A lone tryptophan stands out in this binding site on a BppU N-terminal domain-containing protein, among strands rich in leucine and phenylalanine. The binder was an antibody Fv that began with VL against that tryptophan and its long CDR-H3 along the strands. All structures and changes in binding were predicted by computation, and none was confirmed by measurement.

Target: MSNFVFKRGDTFNLNLQLVDMDDALQYPANDVRRAIDLTGYTFTSQVKTLDGTAVATLTCAVLNQSTQKGWLNVKSEASTAAWPLGLCQMDIKAVVSGTTQHTETLTFQVIDGVTA

Starting Fv: VH: QVQLVESGGGVVRPGRSLRLSCAASGFQFSKFEMNWVRQAPGKGLEWVAYISYSGRLKYYRDSVKGRFTISRDDSKNTLYLQMNSLRTEDTAVYYCARGGQSFGGFLLRFYDGVVWGLGTTVTVSS VL: DIVMTQSPLSLSVTPGEPASISCRSSQSLGYDDDFAFLDWYLQKPGHSPQLLIYLASNRLSGVPDRFSGSGSGTEYTLKISRVEAEDVGVYYCMQDLQIPYTFGQGTKLEIK

In silico complex, binder last:
């Protein structure tokens, strides 16, 4: 089962926010005071088939940290029209101060659209 | 194959207890915050409870505070809702929902990663 | 608690025609630039809710571009430029700015 369905040829564009979940902070999970300043982070992201065949390298853009603190945009600059049909996977790799981490893997199903 | 499957619903009389379970598969459960959301018959959606990825932060809607307890067992990939002192107004379909992901001691708020279960029905009637 | 009020509560639309659903919050949901903590869900008959729009205006991947969200402060709108049969169901707005997270009452969309 995939997390979502994506019609190839459409724009592939994700927005996400890094938020500090320190339990000692007494703010709710979605409180903007938990947003993390992404200055100094490097993000990379790739889409692959489930068997590991490369599909795309996604562009990661850190948004303006004074107005959109903690926000990252992850998108395909290149056309998605040639993406393989079937299940694909992706994650996001973050590097800060020499520490490397990956997000959980997101799976999705690539299908054809009706209109060409 | 990310999946959430709720169980433990049933028909009970007021004042009794039920324990709901939400079995998670296809992802690293211990890294995610989780929620319970309910829907009374013919009514809208109502958030019930939240638990952080570590299990240390828990929040409840006021109408269930002191009666419901959210918990998690990461070794079993299972989320729980212990519902005590049940009332007729607790009658609903209960959904579990996956939220954000822990990321190096931080939460990654990732809306495309939101997943809902299929729901389990709780009926409280005399 | 933040009260979320939807309008209309029911909407009947001819296929191919536009639809618009409004959501008002009892207090501001955040930033002015469509980064407000306002989400839109669709619940199709017999199914779990599915997220369509997050942070007022951002479509989830896989959601058709005929869906659009806008608004700021306390006023938000979901628009469907051309309604299709598969769009039938109940639409909910939801705020995730602060606990308790709260939903609007729902808007039932029907064809015809």
């Amino acid at each position: 089962m995939s997390n979502f369905v994506f019609k190839r040829g459409d724009t592939f564009n994700l927005n996400l926010q890094l938020v500090d979940m320190d339990d000692a902070l007494q703010y709710p999970a979605n409180d903007v005071r938990r947003a993390i300043d992404l200055t100094g982070y490097t993000f990379t992201s790739q889409v692959k088939t489930l068997d590991g065949t490369a599909v795309a390298t996604l562009t990661c853009a850190v948004l303006n940290q004074s107005t959109q603190k903690g926000w990252l945009n992850v998108k395909s600059e290149a056309s998605t029209a040639a993406w393989p049909l079937g299940l694909c996977q992706m994650d996001i790799k973050a590097v800060v101060s020499g520490t490397t981490q990956h997000t959980e893997t997101l799976t999705f199903q690539v299908i054809d659209g009706v209109t060409a | 194959q990310v999946q959430l499957v709720e169980s433990g619903g049933g028909v009970v009389r007021p004042g009794r207890s039920l324990r709901l379970s939400c079995a998670a598969s296809g992802f690293q459960f211990s890294k995610f915050e989780m929620n319970w959301v309910r829907q009374a018959p013919g009514k809208g959606l109502e958030w019930v409870a939240y638990i952080s990825y570590s299990g240390r932060l828990k929040y409840y809607r006021d109408s269930v505070k002191g009666r419901f307890t959210i918990s998690r067992d990461d070794s079993k990939n299972t989320l729980y809702l212990q519902m005590n002192s049940l009332r007729t107004e607790d009658t609903a379909v209960y959904y579990c929902a996956r939220g954000g992901q822990s990321f190096g001691g931080f939460l990654l708020r990732f809306y495309d990663g939101v997943v809902w279960g299929l729901g389990t029905t709780v009926t409280v009637s005399s | 608690d933040i009260v979320m009020t939807q309008s209309p509560l029911s909407l009947s639309v001819t296929p191919g025609e536009p639809a618009s659903i409004s959501c008002r919050s009892s207090q501001s949901l955040g930033y002015d630039d469509d980064f407000a903590f306002l989400d839109w869900y669709l619940q199709k008959p017999g199914h779990s809710p599915q997220l369509l729009i997050y942070l007022a205006s951002n479509r989830l991947s896989g959601v058709p571009d005929r869906f659009s969200g806008s608004g700021s402060g306390t006023e938000y709108t979901l628009k469907i430029s051309r309604v299709e049969a598969e769009d039938v169901g109940v639409y909910y707005c939801m705020q995730d700015l602060q606990i308790p997270y709260t939903f609007g009452q729902g808007t039932k969309l029907e064809i015809k």

Numbering is sequential along each chain, not by an antibody scheme. Binder residues carry VH or VL, and all others are the target's.

Owing to VH G105I, in CDR-H3, the complex was predicted to become neither stronger nor weaker. Glycine had only grazed M21, and the much larger isoleucine still just brushed V19, M21 and Q101. The starting design remained the current lead.

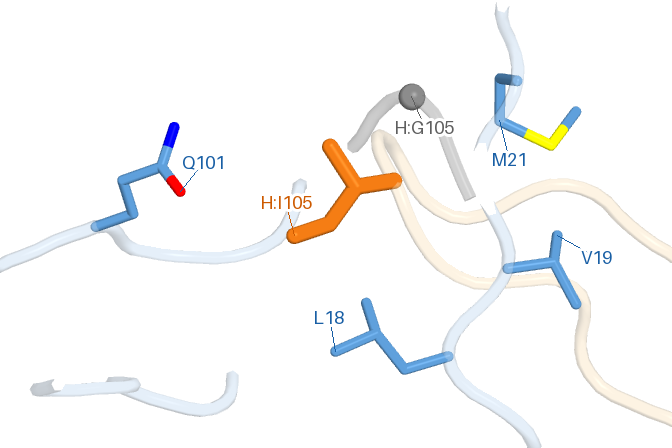
VH G105I near target L18, V19, M21 and Q101, with the old binder laid onto the new pose, the old residue gray, the new orange and the target's residues blue. The close-ups each come from a single predicted structure, whose polar contacts are dashed; the text follows the consensus of the predictions, so the two can differ.

The VH L108I variant looked like neither a better nor a worse binder than the current lead in the model. Both isomers lay against L16 and L18, although isoleucine lost touch with T103. This hydrophobic patch under CDR-H3 seemed to accept either shape, and leucine stayed.

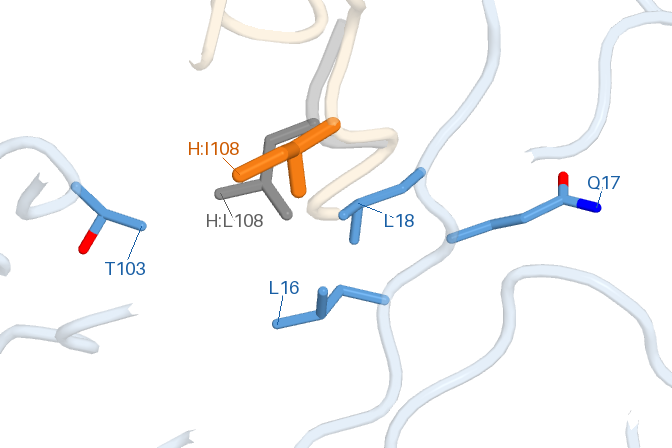
VH L108I beside target L16, Q17, L18 and T103.

Checked in silico, VL F37M looked like a wash. The CDR-L1 ring had rested on V32, whereas methionine only skimmed N30. That contact with V32 was apparently dispensable, but the replacement was not kept.

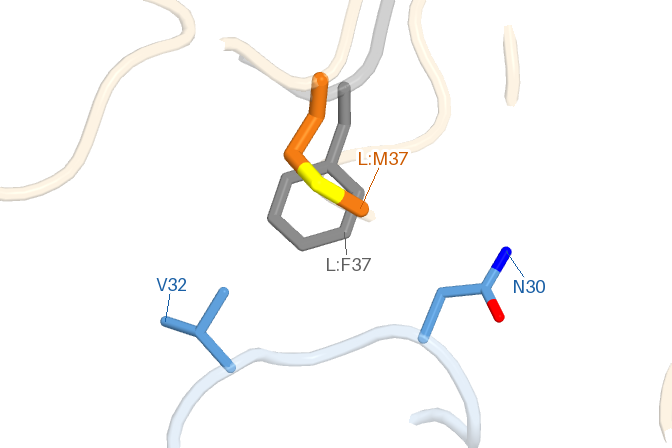
VL F37M with target N30 and V32.

The binder with VH F106L was a far stronger predicted hit than the current lead, and took its place. Phenylalanine in CDR-H3 had met D20 and I36; leucine kept both and added L18 and V19. Elsewhere, VH Y59 reached A29 and VH R109 lost a hydrogen bond to the N30 backbone. Closer seating of the loop against the hydrophobic strand may have helped in this background.

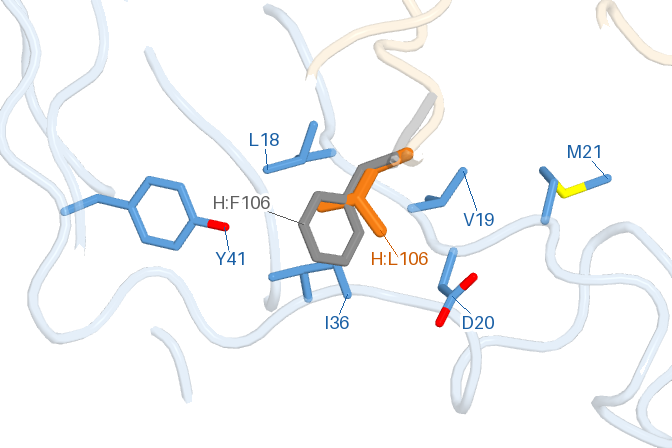
VH F106L among target L18, V19, D20 and I36.

Owing to VH K31R + VL S61L, the modelled complex strengthened, and both were carried forward. In CDR-H1, arginine preserved the lysine's salt bridge to E104, while adding contact with T103 and a hydrogen bond to the H102 backbone. In CDR-L2, serine had touched only F4, but leucine spanned F4, F12 and L14. Arginine offers more hydrogen-bond donors and leucine suits a greasy patch, so either could have contributed.

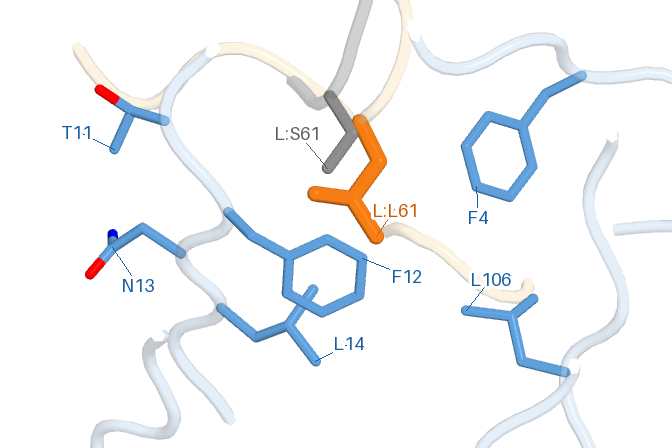
VL S61L facing target F4, F12 and L14.

The VH F103L variant looked like a better binder by prediction, and became the current lead. Leucine retained this CDR-H3 position's contacts with L18, Q101, H102 and T103 but gave up A94, and VH G104 lost its backbone hydrogen bond to Q101. A smaller side chain may have fitted more comfortably, though the contacts themselves did not explain the gain.

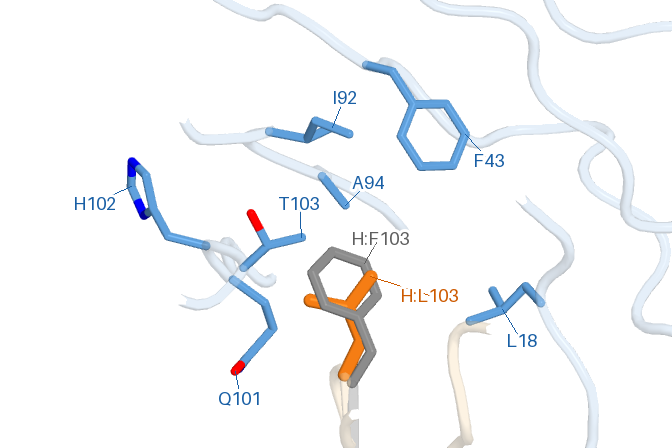
VH F103L amid target L18, A94, Q101, H102 and T103.

In silico, VH G104E came out even and was set aside. Glycine had scarcely met Q101, while glutamate leaned on T99 and Q101 and formed hydrogen bonds with the latter. The cost of stripping water from a charged side chain may have cancelled those additions.

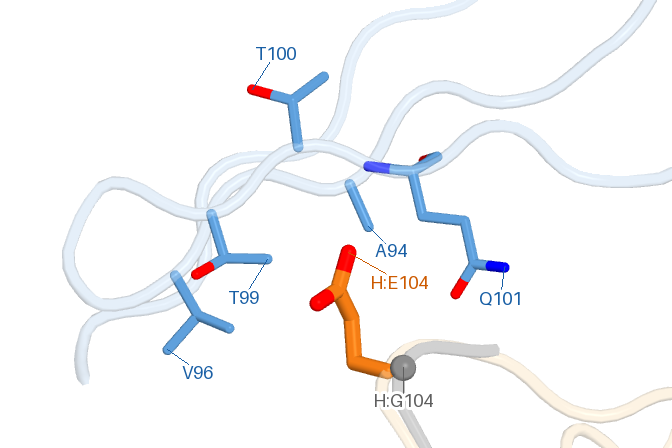
VH G104E alongside target T99, T100 and Q101.

The binder with VH Q101E + VL L61S was a far weaker predicted hit than the current lead, and was dropped. Serine surrendered F12 and L14, keeping only F4. Glutamate in CDR-H3 preserved the glutamine's contact with T103 and its hydrogen bond to the E104 backbone, but now also pressed against that acidic residue. Lost hydrophobic burial and charge repulsion were both plausible causes, which this variant could not separate.

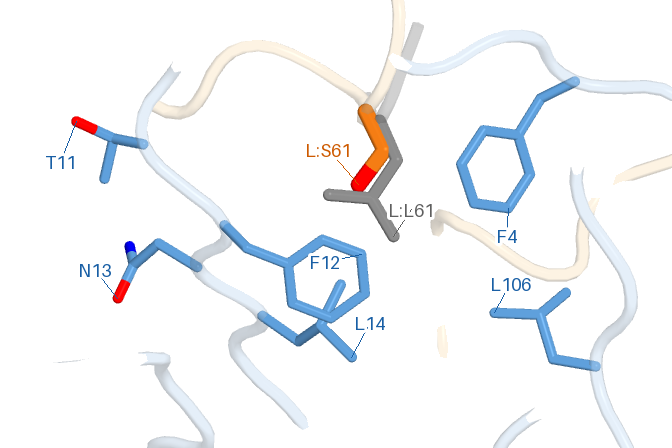
VL L61S opposite target F4, F12 and L14.

With VL L61V, the complex was expected to hold together as before. Valine covered F4, F12 and L14 as leucine had, and also reached F6. The patch appeared content with either branched aliphatic side chain, and the current lead kept leucine.

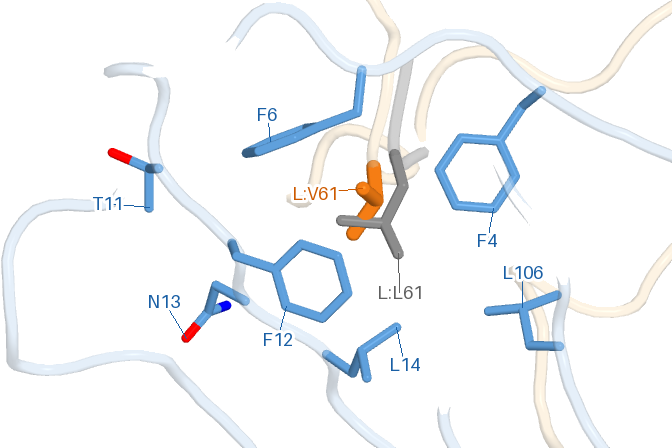
VL L61V with target F4, F6, F12 and L14.

The VL D34G + VL L61S variant looked like a worse binder than the current lead in the calculation, and was not retained. Glycine in CDR-L1 removed the aspartate's contact with Q68 and its hydrogen bond to W71, while serine again let go of F12 and L14. Its presence in both weakened pairs cast suspicion on the serine.

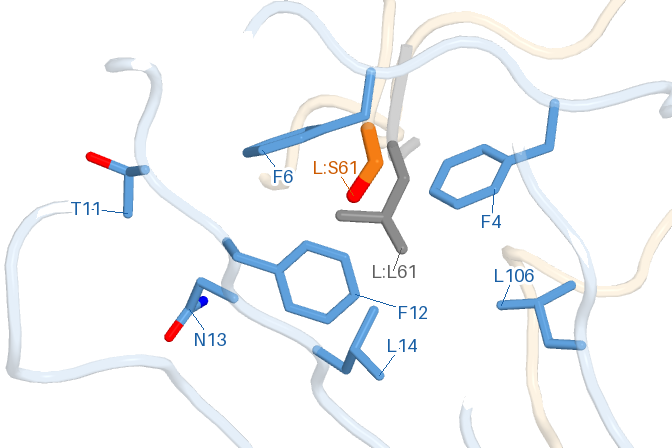
VL L61S near target F4, F6, F12 and L14.

Checked computationally, the reversion VH L106F made little difference, so leucine stayed. Both side chains now touched L18, D20 and I36. Phenylalanine had lacked the L18 contact earlier, when leucine was much preferred. Reaching L18 may therefore have mattered more than which residue did so, perhaps because the neighbouring VH F103L had left room for the ring.

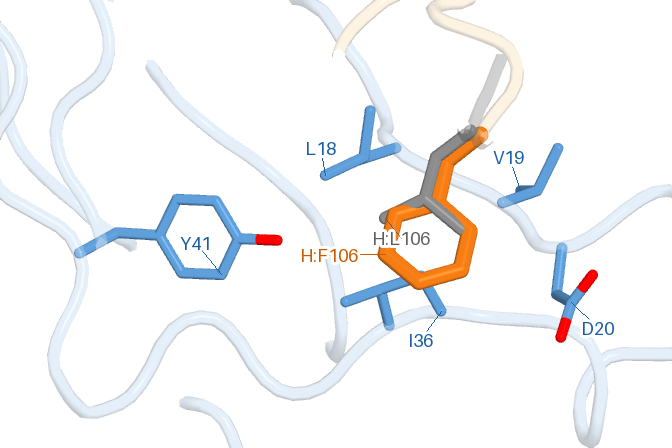
VH L106F beside target L18, D20 and I36.

The binder with VL D34G alone was a predicted hit comparable to the current lead, which stood. The links to Q68 and W71 vanished again, but this time VL D33 took them over. The result pointed to VL L61S as the liability when the two were paired, although that compensation made the comparison imperfect.

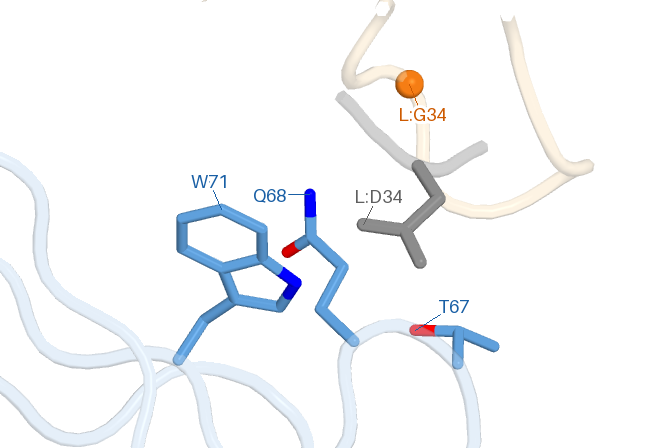
VL D34G next to target T67, Q68 and W71.

With VH Q28T, the computed complex stayed about as stable as before. Glutamine in CDR-H1 had hardly reached E104, whereas threonine hydrogen-bonded to it through both backbone and side chain. Those bonds may simply have replaced bonds to water, and glutamine was retained.

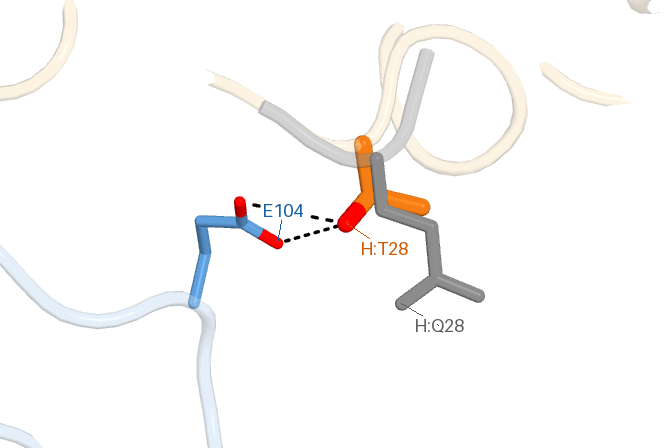
VH Q28T beside target E104.

The VL D33P variant looked no better and no worse than the current lead in predicted binding, and was not adopted. Proline lost the aspartate's contact with T67, and VL D34 released Q68 and W71, while VL F35 picked up Q68. The acidic stretch of CDR-L1 again seemed to contribute little.

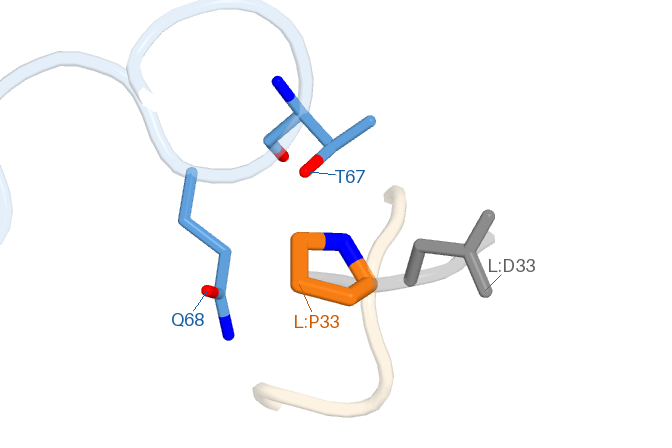
VL D33P near target T67 and Q68.

The best design overall carried VH K31R + VH F103L + VH F106L + VL S61L. It was predicted to bind far better than the start, with a confidently modelled interface.

Final Fv: VH: QVQLVESGGGVVRPGRSLRLSCAASGFQFSRFEMNWVRQAPGKGLEWVAYISYSGRLKYYRDSVKGRFTISRDDSKNTLYLQMNSLRTEDTAVYYCARGGQSLGGLLLRFYDGVVWGLGTTVTVSS VL: DIVMTQSPLSLSVTPGEPASISCRSSQSLGYDDDFAFLDWYLQKPGHSPQLLIYLASNRLLGVPDRFSGSGSGTEYTLKISRVEAEDVGVYYCMQDLQIPYTFGQGTKLEIK

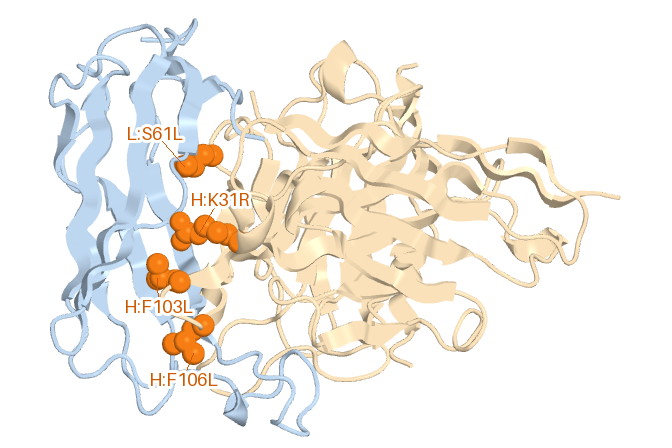
The whole final complex, with the target pale blue, the binder pale orange and side chains that differ from the start as orange spheres.

For this target, the predictions favored hydrophobic coverage of the strands. Around L18, that meant leucine over phenylalanine at VH 103, leucine or isoleucine at VH 108, and leucine at VH 106, where phenylalanine matched it only in the later background. VL 61 was best served by leucine or valine across F4, F12 and L14. Arginine at VH 31 appeared to suit the polar stretch from H102 to E104, though it was never tested alone.

Other modelled supports went unvaried: VH L107 and VH R109 paired backbones with V19 and Q17, VH F110 covered L14, L16 and L106, and VL F35 and VL L55 flanked W71. The predictions argued against serine at VL 61 and, less certainly, against glutamate at VH 101 beside E104. Extra hydrogen bonds from VH 28 or VH 104, like extra bulk at VH 105, brought no predicted benefit.